Researcher: The target is a bacterial rubrerythrin diiron-binding domain-containing protein.

Target sequence: MKGSNMELNNFGSIMSFAAELEGADRAFYEVAAASPACGAYKDLMEAFARDEKKNEKNMLRARREHVTEMVLEPITDFTSEPFMSDREITPQMSLEQIMARALALEEKAQNFYSQAAEKTKGLAEISRVLAKTGKKRAAHKARLEEISKPG

Starting minibinder sequence: MNFDLSKMSDEQLEEILEDFADMMKDTIENLREDFEAWKKNGGSEGELQKIVKKYEKLFKRHLEFFEERLEKPEQQ

This is the structural model for those sequences.
Amino acid sequence: MKGSNMELNNFGSIMSFAAELEGADRAFYEVAAASPACGAYKDLMEAFARDEKKNEKNMLRARREHVTEMVLEPITDFTSEPFMSDREITPQMSLEQIMARALALEEKAQNFYSQAAEKTKGLAEISRVLAKTGKKRAAHKARLEEISKPG
Amino acid sequence: MNFDLSKMSDEQLEEILEDFADMMKDTIENLREDFEAWKKNGGSEGELQKIVKKYEKLFKRHLEFFEERLEKPEQQ
């Protein structure tokens, strides 16, 4: 996959990237749930995929509901590249390898939402939805760490 | 308002209902948080009116989106 480094310089681009991130992570968890390597955790992976689907819808709804709000100051030093990760799952991957990728994407999502909430503090309702979604991703990461004992 | 549910699969209808329920749940949680903050910050009548007006507008938007999805289910 060829990644492009996008400017996240206003609330619209931030919410659009958030939705894309959630959609990509939803797809990852759907593939993980179907993988034989994740058999013992199929229900967990499906639940995480459903959570990402809800998060994606929430980002798009928040973007639509706040389209008339203005950001008076441009957002700087915020781009998409640091939050991208390898989301591919192949048939040869072990549970440990899939869990390592899940942990990586959750950490990057958590970092994105934390920074996005800070960058959008001037839009309290946008910042609120981003911070709350970050907490949901932190809960996912904690659950995965519990069962995979990351090093 | 006239909804024709016979043109909608059970799966489409369930998704629309679940999305609406999730949206309402999140908004109610935010409402509770705003009231708690209002109480901690002195409980002024003017700020209460702003909170009420805000959520009246949000709930109206939520109902409008819900109705739109029931009228045009294939646009989602």
């Amino acid at each position: 996959m060829k990644g492009s480094n996008m400017e996240l310089n206003n609330f619209g681009s931030i919410m659009s990237f958030a939705a894309e991130l959630e959609g990509a992570d939803r797809a990852f968890y759907e593939v993980a749930a179907a993988s034989p390597a994740c058999g013992a955790y199929k229900d967990l992976m499906e639940a995480f995929a459903r959570d990402e689907k809800k998060n994606e819808k929430n980002m798009l709804r928040a973007r639509r509901e706040h389209v008339t709000e203005m950001v008076l100051e441009p957002i700087t030093d915020f781009t998409s590249e640091p939050f991208m990760s390898d989301r591919e799952i192949t048939p040869q991957m072990s549970l440990e390898q899939i869990m390592a990728r899940a942990l990586a994407l959750e950490e990057k999502a958590q970092n994105f939402y934390s920074q996005a909430a800070e960058k959008t503090k001037g839009l309290a309702e946008i910042s609120r939805v981003l911070a709350k979604t970050g907490k949901k991703r932190a809960a996912h990461k904690a659950r995965l760490e519990e069962i995979s004992k990351p090093g | 308002m006239n909804f024709d549910l016979s043109k909608m699969s059970d799966e489409q209808l369930e998704e629309i209902l679940e999305d609406f329920a999730d949206m309402m749940k999140d908004t109610i949680e935010n409402l509770r948080e705003d009231f708690e903050a209002w109480k901690k910050n002195g409980g002024s009548e003017g700020e209460l009116q702003k909170i009420v007006k805000k959520y009246e507008k949000l709930f109206k938007r939520h109902l409008e989106f819900f109705e739109e999805r029931l009228e045009k289910p294939e646009q989602q």

Modeller: Every structure and effect on binding here is computed, judged from a model of the interface rather than measured.

Researcher: Which direction does predicted binding move with the binder mutations D22H, E29L and E33H?

Modeller: Sharply downward. In the starting binder's first helix, Asp22 forms a salt bridge with target Lys54, Glu33 pairs with target Arg128 and Lys132, and Glu29 grazes that same Lys132. The candidate has no reliable pose, plausibly because it removes acids facing a positively charged surface.

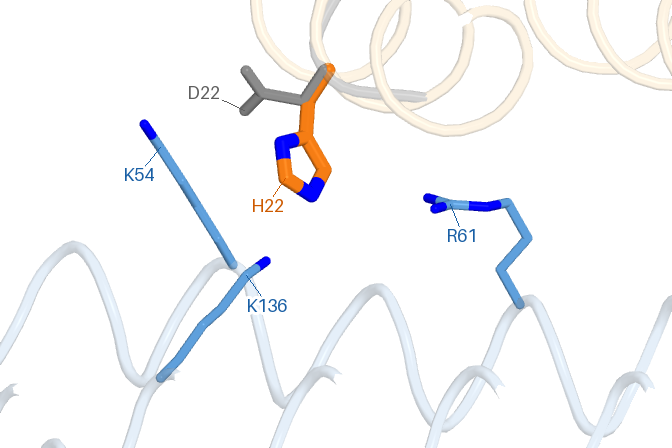
D22H near target Lys54, Arg61 and Lys136, overlaid on the earlier pose, with the old side chain gray, the new one orange and target residues blue. Each close-up shows one of several predicted models, with close polar atoms joined by dashes; some don't hold up in repeat predictions, and the text doesn't count them.

Researcher: Might the candidate with E33D and D34N be expected to bind more poorly?

Modeller: Yes, far more poorly, with no dependable placement. Binder Glu33 and Asp34 both pair with target Arg128, though Asp34 also sits near the like-charged target Glu125. Shortening one acid while neutralizing the other may loosen that anchorage.

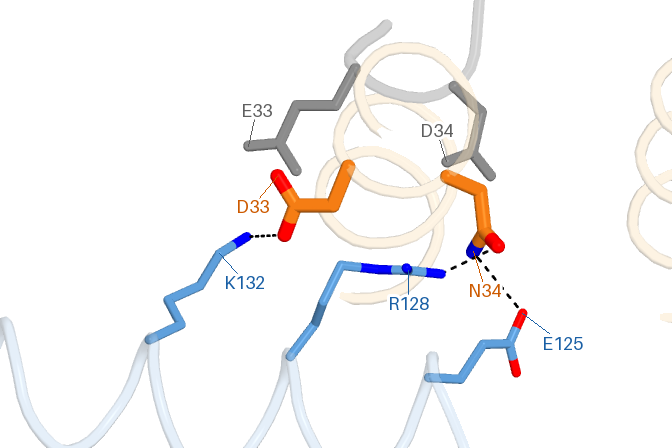
E33D and D34N with target Glu125, Arg128 and Lys132.

Researcher: Is the candidate with E29Q, N30E and F65Q a poorer binder in the predictions?

Modeller: Yes, much poorer. Binder Asn30 rests against target Arg128 and hydrogen-bonds to target Lys132, while Phe65, on the binder's second helix, lies against target Arg64. The model cannot place the candidate with confidence, and any of the mutations could be responsible.

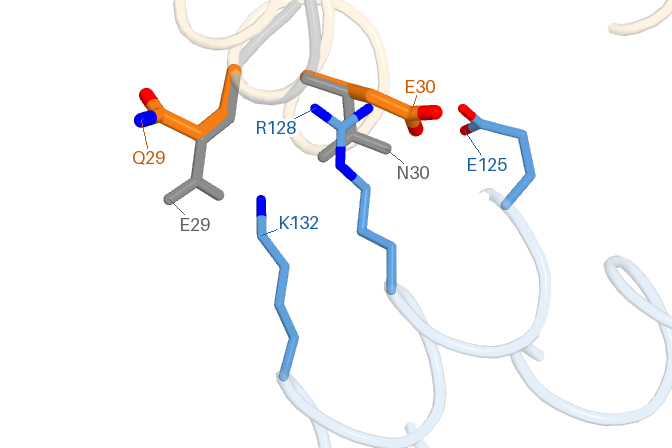
N30E and E29Q overlaid on the earlier pose, with target Glu125, Arg128 and Lys132.

Researcher: Tell me whether E15I with E29K leaves modelled binding better or worse.

Modeller: Far worse, and the pose is uncertain. Isoleucine cannot keep binder Glu15's salt bridges to target Lys53 and Lys57, and the new lysine would bring positive charge toward target Lys132. Both probably spoil the charge match.

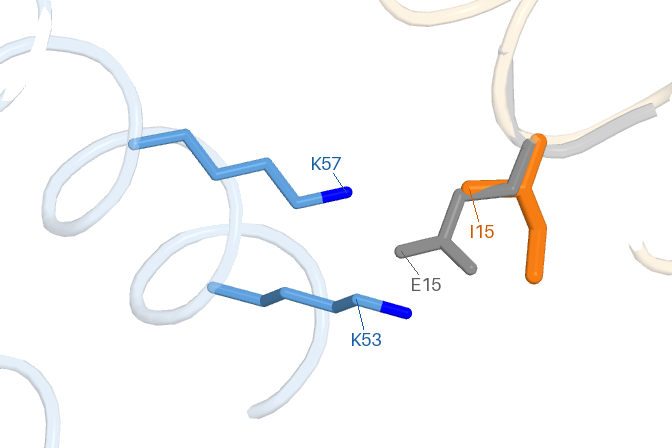
E15I overlaid on the earlier pose, with target Lys53 and Lys57.

Researcher: Which way does computed binding go with E15Q, D22E, E33L and L58G?

Modeller: Steeply down, with no trustworthy pose. The binder loses the salt-bridging charges of Glu15 and Glu33. Glycine may also weaken its second helix, where Leu58 brushes target Glu65. The starting design remains the best so far.

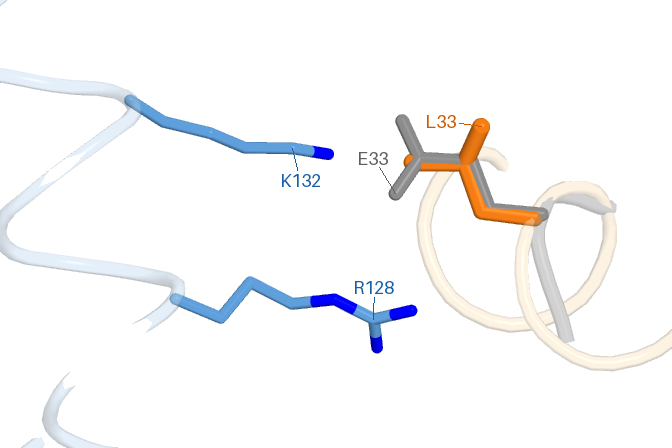
E33L overlaid on the earlier pose, with target Arg128 and Lys132.

Researcher: Might Y55F, F65W and R69D together be expected to weaken binding?

Modeller: No, this candidate should bind better, and it becomes the best design so far. Binder Arg69 sits near target Lys57, like charge against like, whereas Asp69 forms salt bridges with target Lys57 and Arg61. Binder Trp65 lies against target Arg61 and Glu65 instead of Arg64, while Phe55, like the tyrosine before it, only skims target Arg128.

The pose shifts: binder Asp26 now pairs with target Lys136 and binder Glu68 with target Arg64, though binder Glu15 loses target Lys57. The charge reversal and larger ring are both plausible contributors, but neither is tested alone.

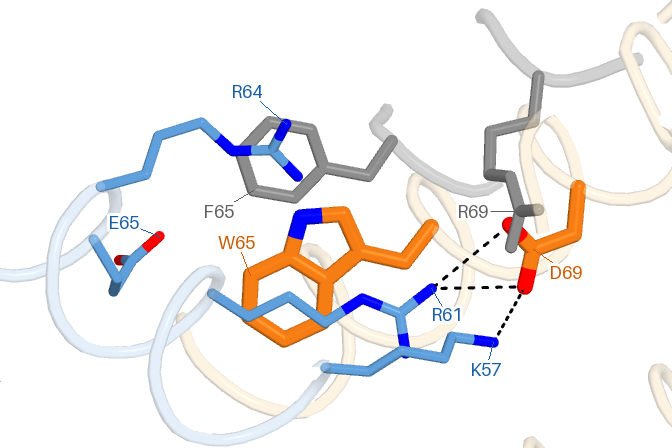
F65W and R69D with target Lys57, Arg61, Arg64 and Glu65.

Researcher: Does adding M1S and M8F give a poorer predicted binder than the best design so far?

Modeller: No, an equivalent one, so they are not kept. Both positions lie in a binder loop and make no lasting target contact before or after. Binder Asn30 gains a hydrogen bond to target Arg128, without evident benefit.

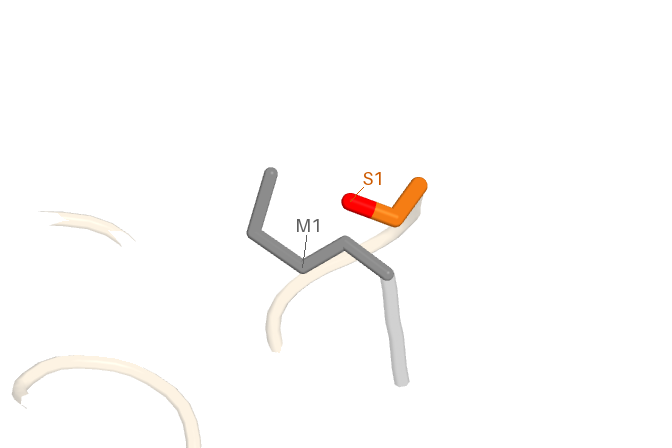
M1S, with no target residue close enough to draw.

Researcher: Tell me whether D19Y with E33D is predicted to bind better or worse.

Modeller: Better, and both mutations carry forward. Binder Asp19 touches target Lys54 and pairs with target Lys57. Tyrosine gives up that salt bridge but lies against both lysines and hydrogen-bonds to target Asn58, and a ring suits lysine's long hydrocarbon stem. Binder Asp33 loses steady contact, while binder Glu29 picks up target Lys132. I infer that the ring helps, and that Glu33 is dispensable in this setting.

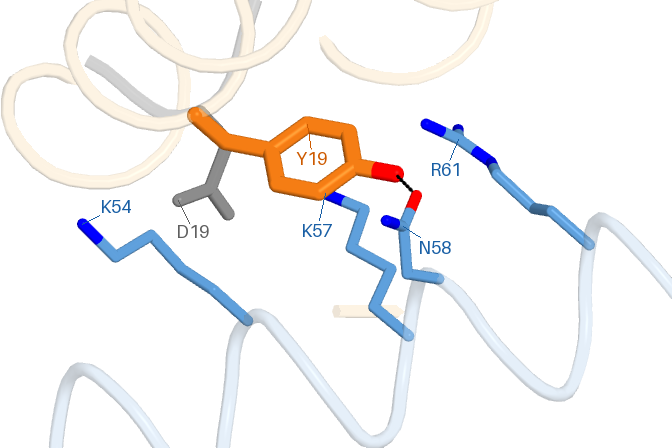
D19Y with target Lys54, Lys57, Asn58 and Arg61.

Researcher: Where does predicted binding move with Y19K and R61K?

Modeller: Far downward, with no convincing pose. Binder Lys19 would put a positive charge between target Lys54 and Lys57, where the ring fits. Binder Arg61 also touches and pairs with target Glu65, which lysine may do less well.

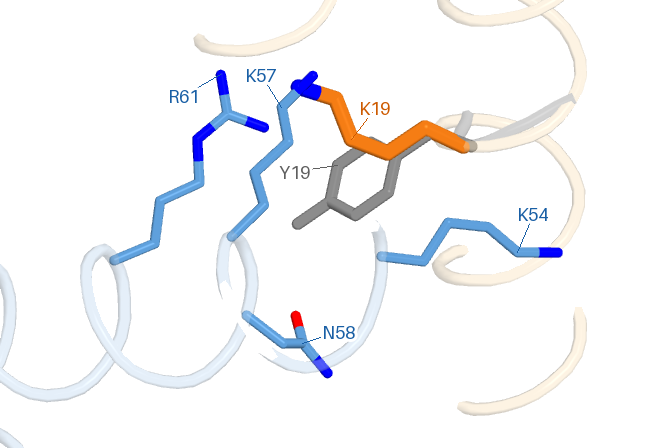
Y19K overlaid on the earlier pose, with target Lys54, Lys57, Asn58 and Arg61.

Researcher: Would you expect poorer binding from M1D, Y19D, K54T and D69Q?

Modeller: Yes, much poorer binding is expected, and the pose shifts. Binder Asp19 regains its salt bridge to target Lys57 but lacks the ring's wider contact. Binder Thr54 hardly reaches target Glu125, which the lysine paired with, and binder Gln69 loses the links to target Lys57 and Arg61. Binder position 1 stays clear of the target.

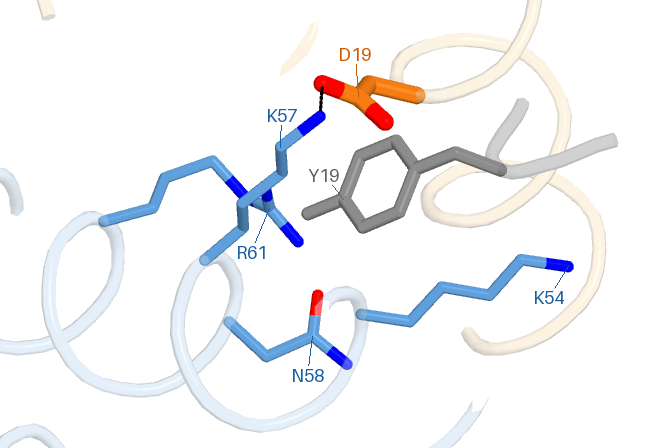
Y19D with target Lys54, Lys57, Asn58 and Arg61.

Researcher: With only Y19D and K54T, is the candidate a poorer modelled binder than the best design so far?

Modeller: Yes, poorer, though less drastically. Binder Asp19 touches only target Lys54, binder Thr54 has no stable contact, and binder Met23 leaves target Asn58. Since position 1 lies off the interface, the milder loss suggests that keeping binder Asp69 matters.

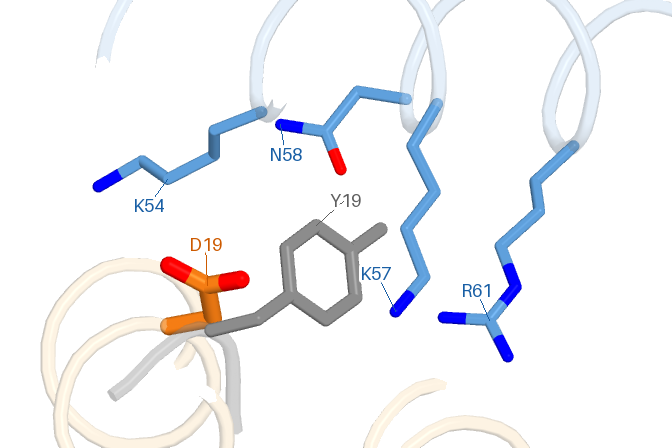
Y19D beside target Lys54, Lys57, Asn58 and Arg61.

Researcher: Tell me whether M8F, D33E, K54E and E64R leave computed binding better or worse.

Modeller: Better, making this the best design so far. Restored binder Glu33 reaches target Arg128 and Lys132 again, binder Arg64 gains a salt bridge to target Glu65, and binder Phe8 makes no steady contact.

K54E is mixed. It trades a salt bridge with target Glu125 for a like-charge approach, but removes a positive charge near target Arg128. Meanwhile, binder Lys57 and Arg61 take over pairing with target Glu125. No single mutation can claim the gain.

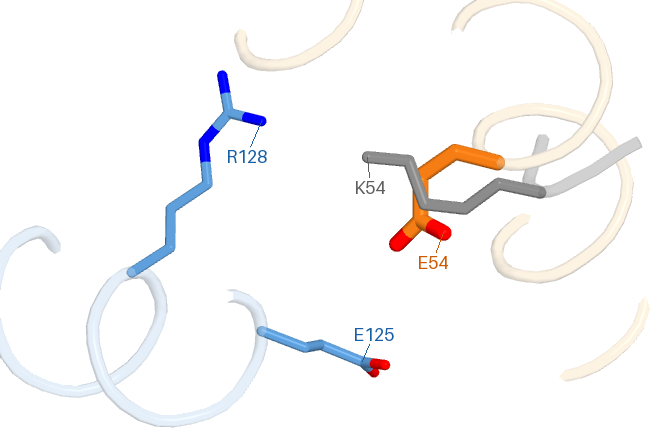
K54E with target Glu125 and Arg128.

Researcher: Which direction does modelled binding take with Y19L and E33Q?

Modeller: Strongly downward. Binder Leu19 keeps target Lys57 but loses target Lys54, which suggests that a nonpolar side chain lacking the ring's breadth falls short. Binder Gln33 offers only a hydrogen bond to target Arg128 in place of the salt bridges, and binder Glu29 lets go of target Lys132.

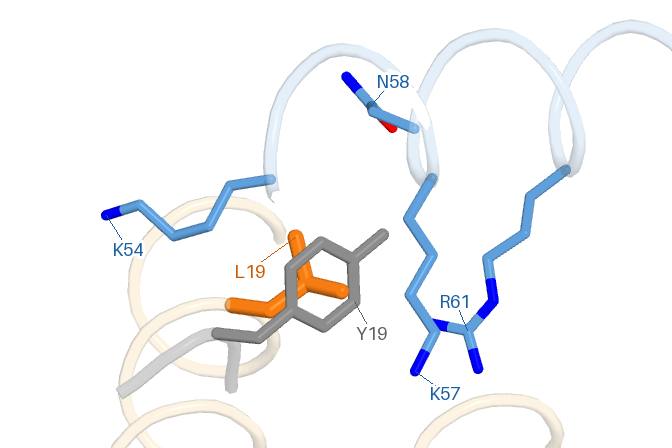
Y19L with target Lys54, Lys57, Asn58 and Arg61.

Researcher: Might E15L, E29I, E33Y and E68D be expected to make binding poorer?

Modeller: Yes, far poorer, with no reliable pose. The binder loses the acids that pair with target Lys53, Arg128 and Lys132. Its Glu68, which reaches target Arg61 and Arg64, is also shortened. Hydrophobic replacements probably cannot make up for so much lost charge pairing.

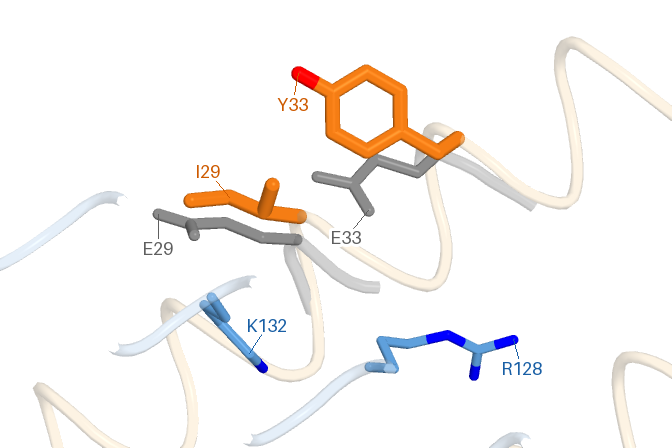
E33Y and E29I with target Arg128 and Lys132.

Researcher: Is the candidate with N30Q, D69N and E74D predicted to be a poorer binder?

Modeller: Yes, by a wide margin. Binder Gln30 still rests on target Arg128 but loses asparagine's hydrogen bonds to it and to target Lys132, and binder Glu33's salt bridges go too. Binder Asn69, similar in size to aspartate but neutral, no longer holds target Lys57 or Arg61. Binder loop position 74 makes no steady contact either way. Exact length at 30 and charge at 69 may both matter.

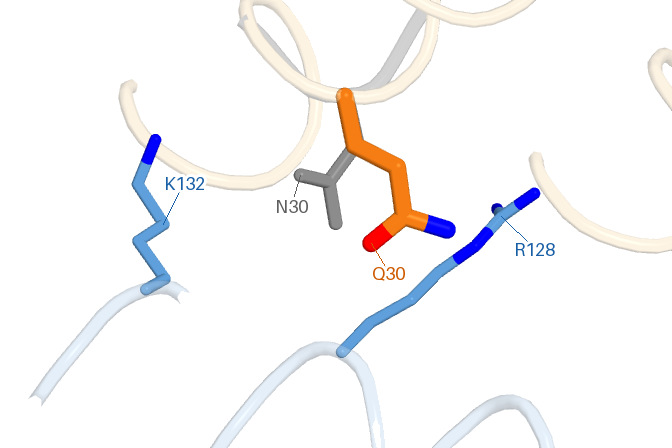
N30Q with target Arg128 and Lys132.

Researcher: Tell me whether Y19F with R64Q should bind better or worse than the best design so far.

Modeller: Better in the prediction, so both are kept. Binder Phe19 retains the ring's contact with target Lys54 and Lys57 and also settles against target Asn58, so the hydroxyl seems unnecessary. Binder Gln64 gives up the salt bridge to target Glu65, and binder Glu68 loses target Arg61. A snugger ring might outweigh those losses, but the contacts do not fully explain the gain.

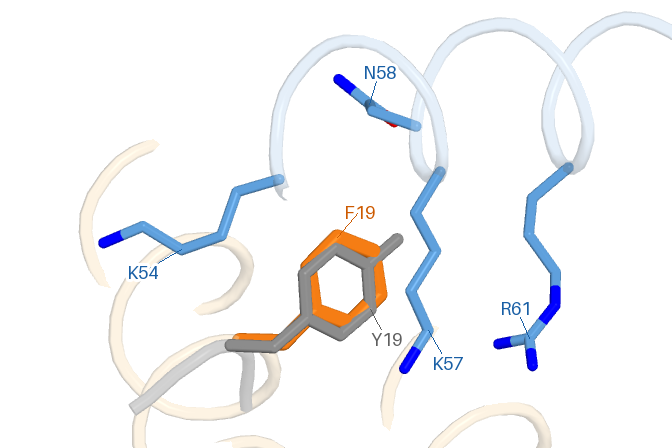
Y19F with target Lys54, Lys57, Asn58 and Arg61.

Researcher: Which way does predicted binding move with E33T and E68D?

Modeller: Downward. Binder Thr33 only grazes target Arg128, where glutamate pairs with it and target Lys132. Binder Asp68 keeps its charge but scarcely reaches target Arg64, losing that salt bridge. Glutamate's length appears useful here.

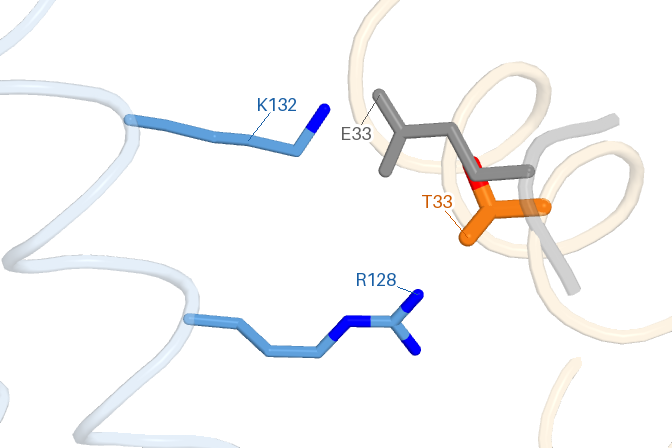
E33T with target Arg128 and Lys132.

Researcher: Might E33Y with E68Q be expected to bind more poorly?

Modeller: Yes, far more poorly, and the model finds no dependable pose. Neither replacement can form the salt bridges that binder Glu33 makes with target Arg128 and Lys132, or binder Glu68 with target Arg64. Side-chain size without charge seems insufficient.

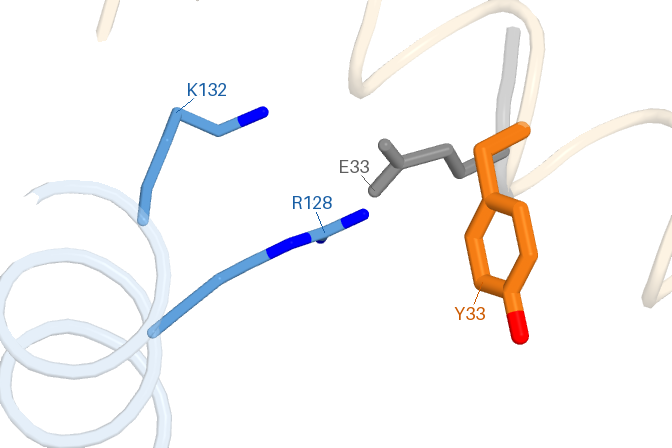
E33Y overlaid on the earlier pose, with target Arg128 and Lys132.

Researcher: Do F19D, I28A, W65Y and F66L make a poorer computed binder?

Modeller: Yes, a much poorer one. Binder Asp19 forms salt bridges with target Lys54 and Lys57 but loses the ring's packing on target Lys57 and Asn58. Binder Tyr65 preserves tryptophan's contacts with target Arg61 and Glu65. Binder Ile28 and Phe66 have no steady target contact, so shrinking them may instead disturb the binder's own packing. The blame cannot be divided.

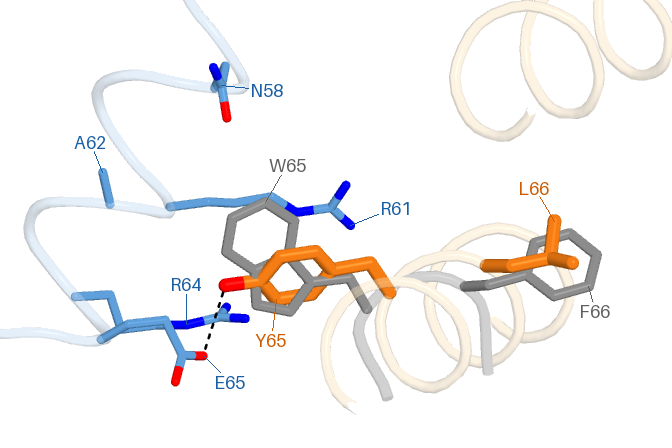
W65Y and F66L with target Asn58, Arg61, Ala62, Arg64 and Glu65.

Researcher: Which design comes out best, and what does this target want?

Modeller: The candidate that adds Y19F and R64Q is best overall, with a confidently modelled interface and far better predicted binding than the start. Relative to the starting binder, it carries M8F, D19F, K54E, Y55F, E64Q, F65W and R69D.

Final sequence: MNFDLSKFSDEQLEEILEFFADMMKDTIENLREDFEAWKKNGGSEGELQKIVKEFEKLFKRHLQWFEEDLEKPEQQ

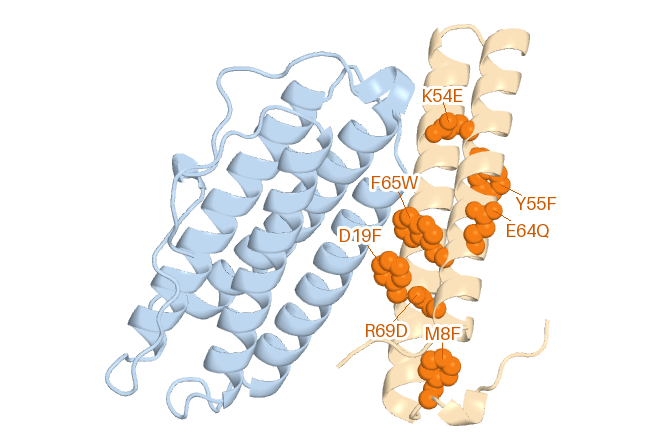
The whole final complex, with the target pale blue, the binder pale orange and side chains that differ from the start as orange spheres.

Modeller: The predictions favor acids spread across this largely positive helical surface. On the binder's first helix, Glu15 meets target Lys53, Asp22 meets target Lys54 and Asp26 meets target Lys136. Binder Glu29, Glu33 and Asp34 surround target Arg128 and Lys132, with Asn30 supplying hydrogen bonds. On the second helix, Glu68 reaches target Arg64, and Asp69 pairs with target Lys57 and Arg61. The target's own acids, Glu65 and Glu125, are met by binder Arg61, with binder Lys57 also pairing with the latter.

The predictions also favor aromatic rings at binder position 19, against target Lys54, Lys57 and Asn58, and at binder position 65, against target Arg61 and Glu65. The best design uses phenylalanine and tryptophan respectively.

They disfavor neutralizing the interface acids, placing positive charges beside the target's lysines, and replacing the ring at 19 with aspartate or leucine, even when aspartate makes salt bridges. Because mutations always come in groups, each single-position preference remains an inference.